Side-chain swaps in a nanobody against a nuclear transport factor 2 family protein

Target, a nuclear transport factor 2 family protein: MIKENDVVKWMEEFRNAWVNKDKDRVLSLFSETKNYYERPFKSATTKEEIQSYWNDIDNLTDITLDYEIYAIENDVACIHWVNKYTYQEKRYHLDGVFMIKFDEFKNCIEFRQWWFME

Starting nanobody, numbered sequentially along the chain: QVQLVESGGGSAQPGGSLRLSCAVSGSISNIDYMGWFRQAPGKQRELVARIDSDRDRTNYADSVKGRFTISRDNGWNTVYLQSNSLKPEDSAVYYCNVNLLIAPGGIFIDYWGQGTQVTVSS

Computed backbone of the complex, before any changes:
Amino acid sequence: MIKENDVVKWMEEFRNAWVNKDKDRVLSLFSETKNYYERPFKSATTKEEIQSYWNDIDNLTDITLDYEIYAIENDVACIHWVNKYTYQEKRYHLDGVFMIKFDEFKNCIEFRQWWFME
Amino acid sequence: QVQLVESGGGSAQPGGSLRLSCAVSGSISNIDYMGWFRQAPGKQRELVARIDSDRDRTNYADSVKGRFTISRDNGWNTVYLQSNSLKPEDSAVYYCNVNLLIAPGGIFIDYWGQGTQVTVSS
């Protein structure tokens, strides 16, 4: 059964990989993922499809991610996050939710998100 | 990095046709849409036509509806703009565009071609 500390460890690895644009580390966090949703309705189901979302992150600078865990139920974590980055000299601000389903080995098997851009 | 190369521009008579092509290189599994924009001297760049990756839905500027058709090959390696019944008002630099959804948080970025000139004589 997933505990808050397990979710924090996963989220800290994710946050650090994202902030440092470490694509290999990000992709390792999704190595067992069966369904990856960058947004609703369309699921990436292969490593290549997931990787495509991360190939161009070098275009972004000054990335920050803040989060808080709202709930953990039946190995699913609900996480509120705020993401900021700079792209082409403009500052962007996003607010969203992750729903992350974990397996018994604490791997992410399903990754869903909903977000709005300010 | 995704690179876009336009071709097929040039001069046309009113009522004529041109077929624009845009060759896409690089990884394209995360395309949200591809399209064509145009910019005439002294004007803002405007959307001409767009085709999205979800069921190939298309959107056209009112000024080109019924005259222009956007299409793509099966692999999203090339997008086309078939431009029929050309008018002098269609004269502009035409830019190919691809919009990618990148992680995390639904980040959208655009790549642009260098543009190809279309000139319709008056």

All structures and changes in binding described here were predicted by computation, and none was measured.

1. The first design combined G105V and G106F in the binder's CDR3. Both glycines had hydrogen-bonded through their backbones to target E38, and G105 also to Q113. Computed binding went down sharply, and the starting nanobody remained the incumbent. No reliable complex emerged; possibly this stretch of loop lacked room for side chains or needed the backbone angles that glycine allows.

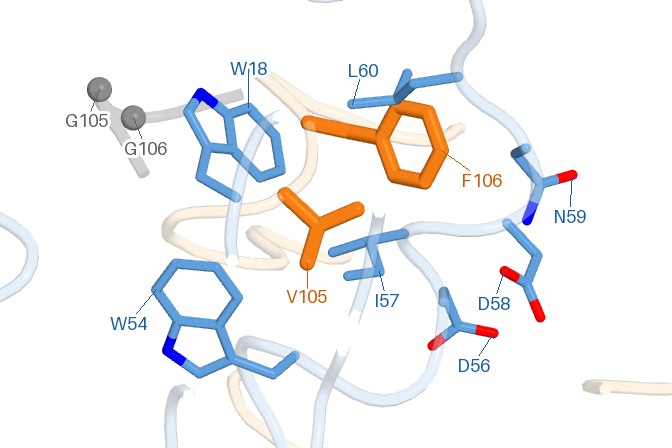
G105V and G106F laid onto the earlier pose near target W18, W54 and L60, with old side chains gray, new ones orange and target residues blue. Throughout, dashed lines are the polar contacts of just the one model drawn; only those that persist from model to model count as bonds in the text.

2. I107V and I109V each trimmed a carbon from a CDR3 isoleucine. Binder I107 had rested against target L60 and Y85, and binder I109 against target D56 and Y87. The predicted effect was negative. The nanobody could not be placed with confidence, so a loss of hydrophobic reach was only a plausible explanation.

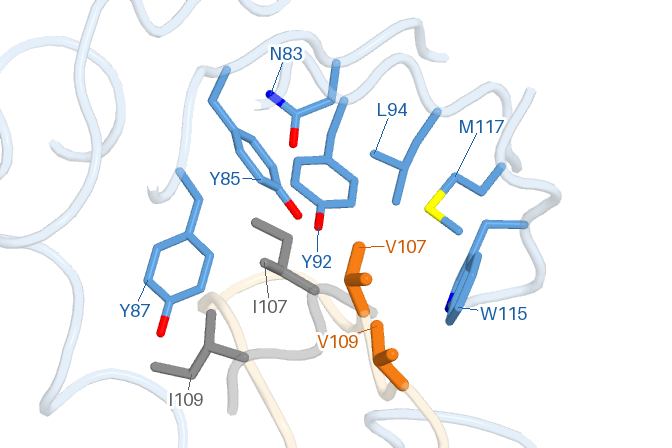
I107V and I109V, with target Y85, Y87, Y92 and W115.

3. Next came A103E and Y111Q. Binder A103 had sat against target Y53 and W54, sharing a backbone hydrogen bond with Y53, while binder Y111 had hydrogen-bonded to target D56 and N59. The pair was predicted to be severely damaging. There was no trustworthy pose to inspect. Burying a carboxylate beside aromatic rings would be costly, but losing the tyrosine could also have contributed.

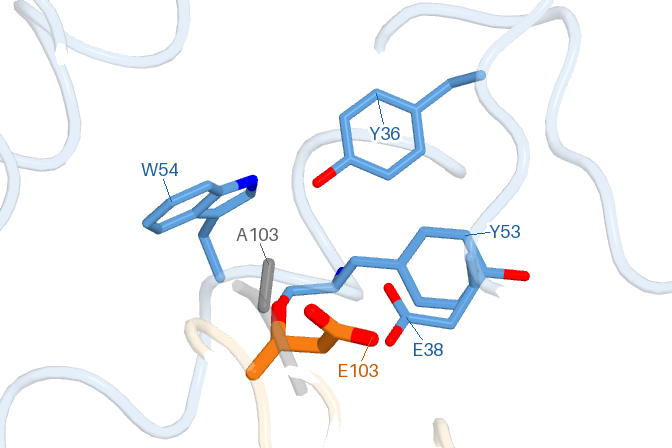
A103E, with target Y36, E38, Y53 and W54.

4. This design paired D54I in CDR2 with P104M in CDR3. Binder D54 had made no persistent contact; P104 had touched target F14, W18 and W54, with a backbone hydrogen bond to N83. The modelled interface improved greatly, and both swaps passed into a new incumbent. I54 lay against target F41. M104 kept the proline's partners, reached target W81 and F98, and added a backbone bond to E38. Binder S29 also gained a hydrogen bond to the backbone of target E49. Flexible methionine probably filled the aromatic pocket better, while isoleucine supplied a separate hydrophobic contact, but their contributions could not be separated.

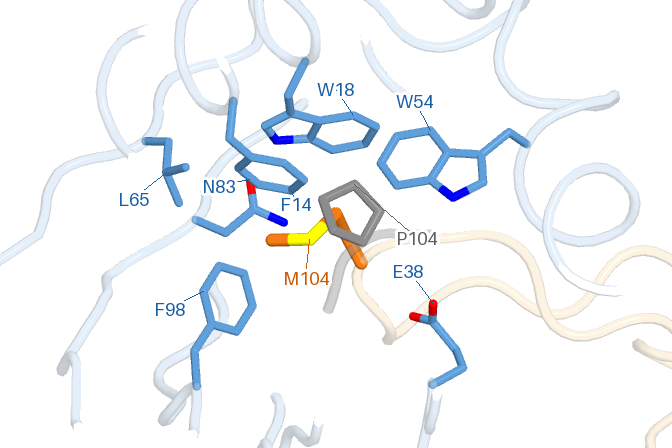
P104M, with target F14, W18, E38, W54, N83 and F98.

5. L101Q was tried together with A103E. Binder L101 had contacted target E38, R39, Y53 and W115, and A103 still adjoined target Y53 and W54. Computed binding fell far below the incumbent's. As with the earlier glutamate, no dependable binding mode appeared. That suggested a poor site for a large charged residue, although making position 101 polar may have hurt too.

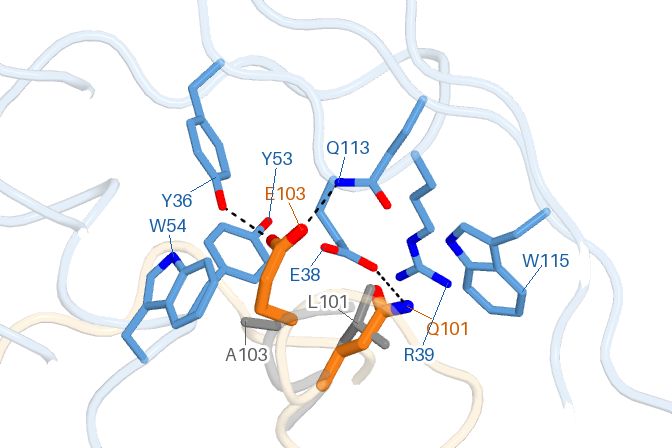
L101Q and A103E, with target E38, R39, Y53, W54 and W115.

6. The single swap I107L moved the branch point of a binder side chain that had touched target L60, Y85 and Y87. It was predicted to be advantageous and was carried forward. Leucine retained those neighbours, reached target Y92 and formed a backbone hydrogen bond to Y85. Since the two residues are isomers, the gain likely came from a shape better matched to the tyrosine cluster.

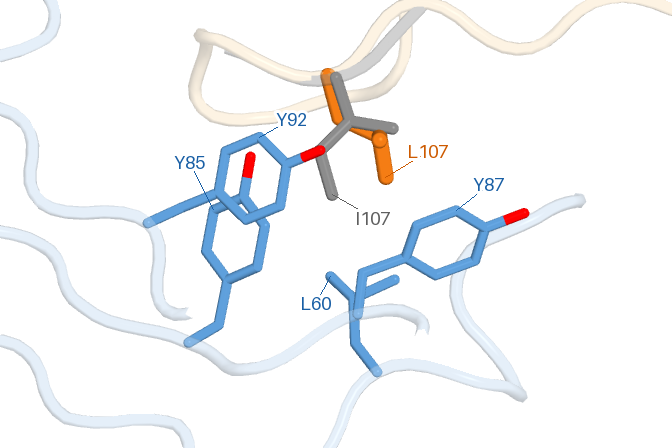
I107L, with target L60, Y85, Y87 and Y92.

7. I102L and L107F followed. Binder I102 had leaned on target D56, and L107 had occupied the site just described. The predicted effect was strongly negative. L102 still met target D56, but F107 lost Y92 and the backbone bond to Y85. Binder M104, G105 and I109 also lost contacts with target W54, Y85 and Y87, respectively. The rigid ring may have displaced the loop, though a role for I102L could not be excluded.

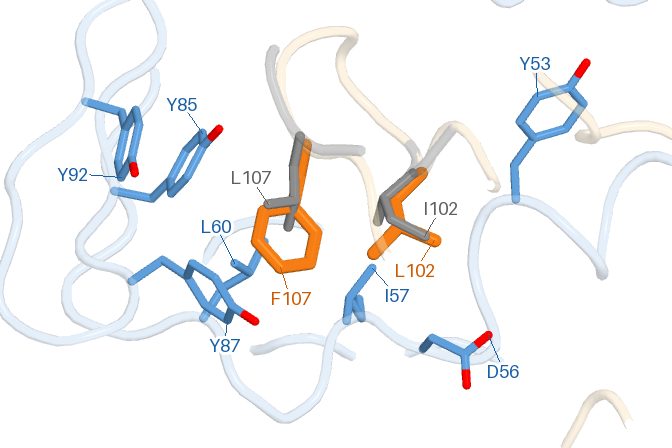
I102L and L107F, with target D56, L60, Y85, Y87 and Y92.

8. D56G removed the side chain of the binder's own D56, a CDR2 residue with no lasting target contact. The swap was predicted to be tolerated, with binding essentially unchanged, and the incumbent stayed. Glycine found no partner either, as expected for a position outside the interface.

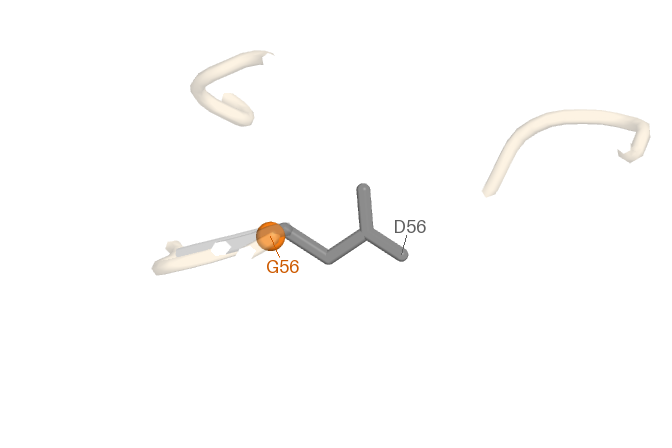
The binder's D56G swap, with no target residue near enough to draw.

9. In CDR1, N30Y replaced an asparagine that had lain against target S52 and Y53 and hydrogen-bonded to the S52 backbone. The modelled interface deteriorated markedly. Yet tyrosine kept both neighbours, bonded to target K42 and made a backbone bond with S52. Binder S29 abandoned target E49 for S52 and D56, and binder L101 lost target W115. The new bonds apparently did not repay the cost of accommodating a much larger residue.

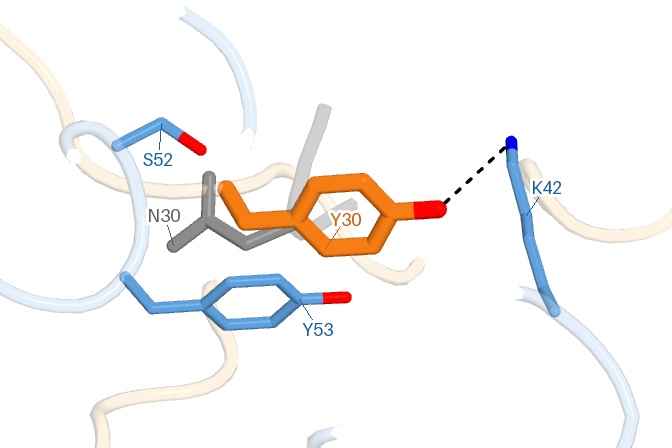
N30Y, with target K42, S52 and Y53.

10. Another design combined N30Y with G105T. Binder N30 had engaged target S52 and Y53, and the G105 backbone had bonded to target E38 and Y85. Computed binding dropped steeply. Y30 touched the same residues without a hydrogen bond, while T105 contacted target L60 and Y85 but lost the E38 bond. Binder I31 and S53 gained bonds to target K42, whereas L107 lost its bond to target Y85 and I109 left Y87. Because N30Y had been so damaging alone, the threonine's share was uncertain.

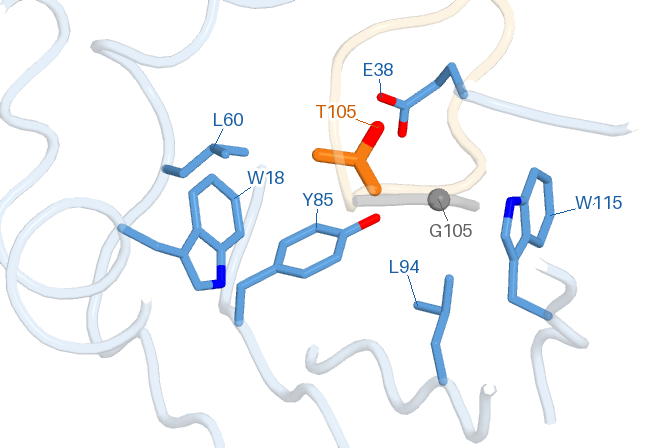
G105T, with target W18, E38, L60 and Y85.

11. I31F in CDR1 was combined with D56G in CDR2. Binder I31 had only grazed target R39 and K42, and binder D56 had no regular partner. Computed binding went up, and the incumbent acquired both swaps. F31 made a backbone hydrogen bond to target K42, while G56 stayed unengaged. Binder S27 gained a bond to target N55, and binder N30 a backbone bond to S52, although S29 lost its bond to target E49. With D56G neutral alone, I31F was the likelier cause, perhaps through a reseating of CDR1, since the ring itself showed no clear target contact.

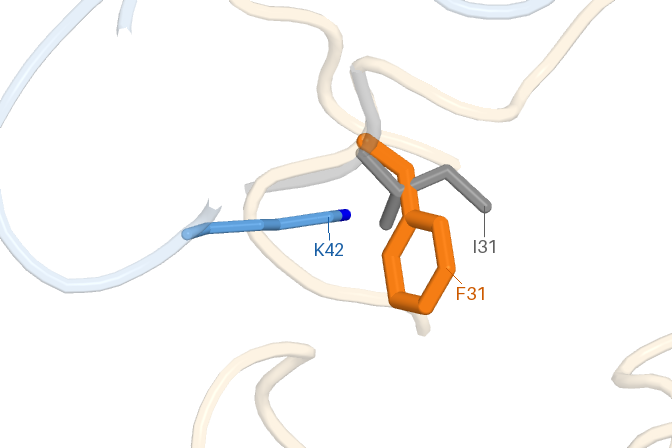
I31F, with target K42.

12. S29K and G106F were made together. Binder S29 had touched target E49 and bonded through its backbone to K42; G106 had lightly brushed target Y85, Y92, L94, W115 and M117. The combination was predicted to be highly damaging. No convincing pose was obtained, as in the first design containing G106F. Crowding at 106 was a reasonable suspicion, but the lysine's effect was not isolated.

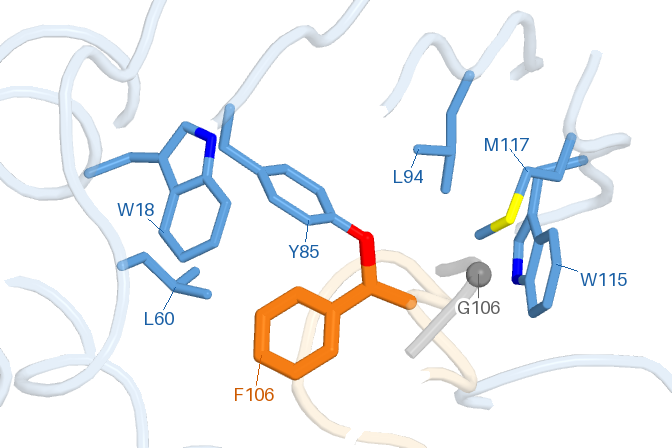
G106F, with target Y85, L94, W115 and M117.

13. G106Y changed only that glycine, with its glancing contacts around target Y85 and W115. The predicted effect was large and negative. Tyrosine settled against target W115 and M117, but binder G105 lost its backbone bonds to target E38 and Y85, and binder L107 its bond to Y85. An aromatic ring here seemed to disturb the neighbouring backbone, consistent with both phenylalanine designs.

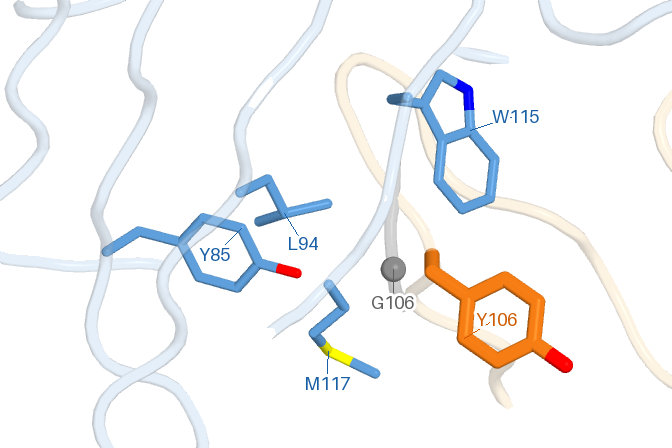
G106Y, with target Y85, L94, W115 and M117.

14. I109Y and Y111N altered the end of CDR3, where I109 had contacted target Y87 and Y111 had hydrogen-bonded to target D56. The modelled interface deteriorated badly. Neither replacement held a contact, and binder S27, L101 and I102 lost their interactions with target N55, Y53 and D56, respectively. One or both original residues probably helped seat the wider binding surface.

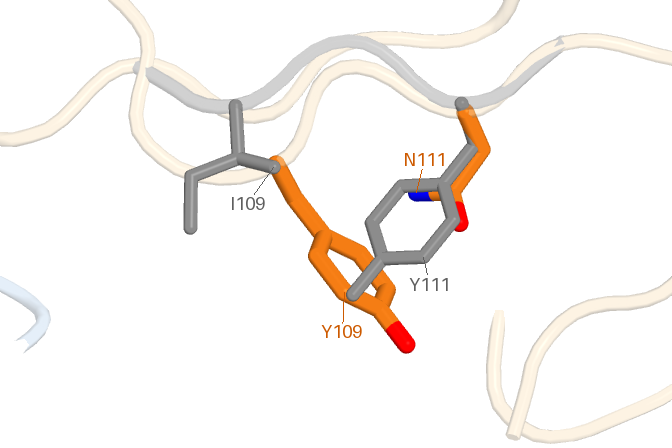
I109Y and Y111N, with the old binder laid onto the new pose and no target residue close enough to draw.

15. M104F exchanged the binder methionine that had nestled among target F14, W18, W54, W81, N83 and F98. Computed binding went down substantially. Phenylalanine preserved all those contacts and the backbone bonds to target E38 and N83, and even reached L65; only the bond from binder L107 to target Y85 disappeared. The contacts hardly explained so large a drop, though a rigid ring may have strained a pocket that methionine could adapt to.

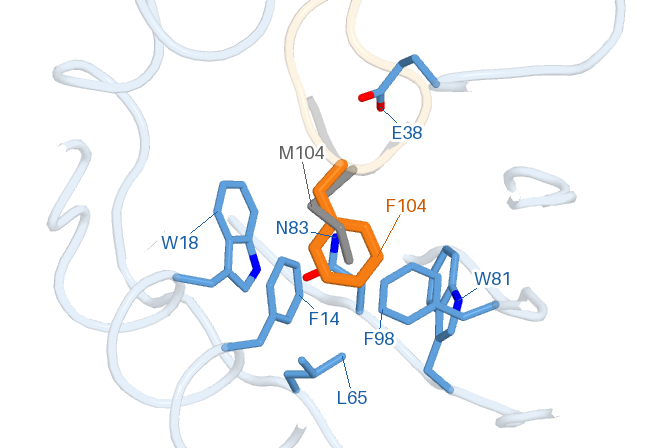
M104F, with target F14, W18, L65, W81 and F98.

16. L100N put an amide in place of a CDR3 leucine that had only skimmed target D56. It was predicted to be very damaging. Asparagine remained just as marginal, but binder S27 and L107 lost their bonds to target N55 and Y85, and binder F108 left target W115. The leucine may have supported the loop's shape from within the nanobody.

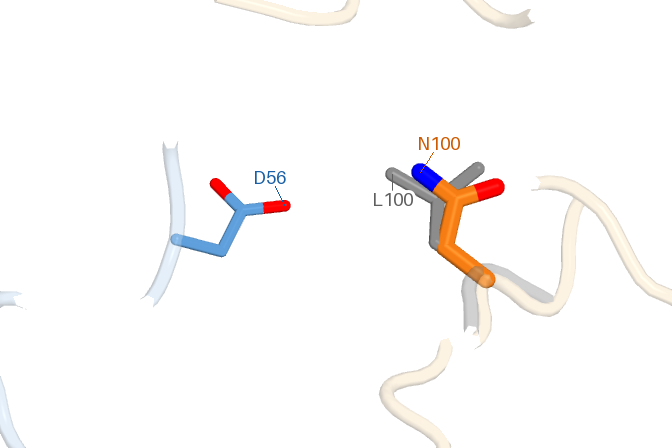
L100N, with target D56.

The best design overall was design 11, which carried I31F, D54I, D56G, P104M and I107L. Its predicted binding was far better than the starting nanobody's, and its interface was modelled with confidence.

Final sequence: QVQLVESGGGSAQPGGSLRLSCAVSGSISNFDYMGWFRQAPGKQRELVARIDSIRGRTNYADSVKGRFTISRDNGWNTVYLQSNSLKPEDSAVYYCNVNLLIAMGGLFIDYWGQGTQVTVSS

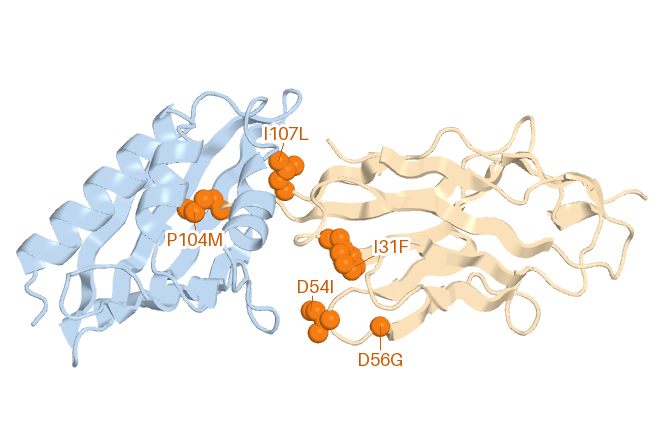
The whole final complex, with the target pale blue, the binder pale orange and side chains that differ from the start as orange spheres.

Against this target, the predictions favored a CDR3 that fitted aliphatic side chains to aromatic surfaces: methionine at 104 in the target's F14, W18, W54, W81 and F98 pocket, and leucine at 107 against its Y85, Y87 and Y92. Around them, the best design kept small residues at binder 103, 105 and 106, with loop backbone bonds to target Y53, E38, N83 and Y85. It also kept hydrophobic residues at binder 100 to 102, 108 and 109, and a tyrosine at 111 bonded to target D56.

Outside CDR3, the favored binder had a compact, hydrogen-bonding asparagine at 30, phenylalanine at 31 and isoleucine at 54 against target F41, the last two introduced only in paired swaps. Its D32 salt bridge to target R39 was never varied. The predictions argued against aromatic bulk at binder 30, 104 and 106, against asparagine at 100 and, less certainly, against charge at 103, branched residues at 105 or a ring at 107. Extra side-chain contacts tended not to pay when the CDR3 backbone lost its hydrogen bonds to the target.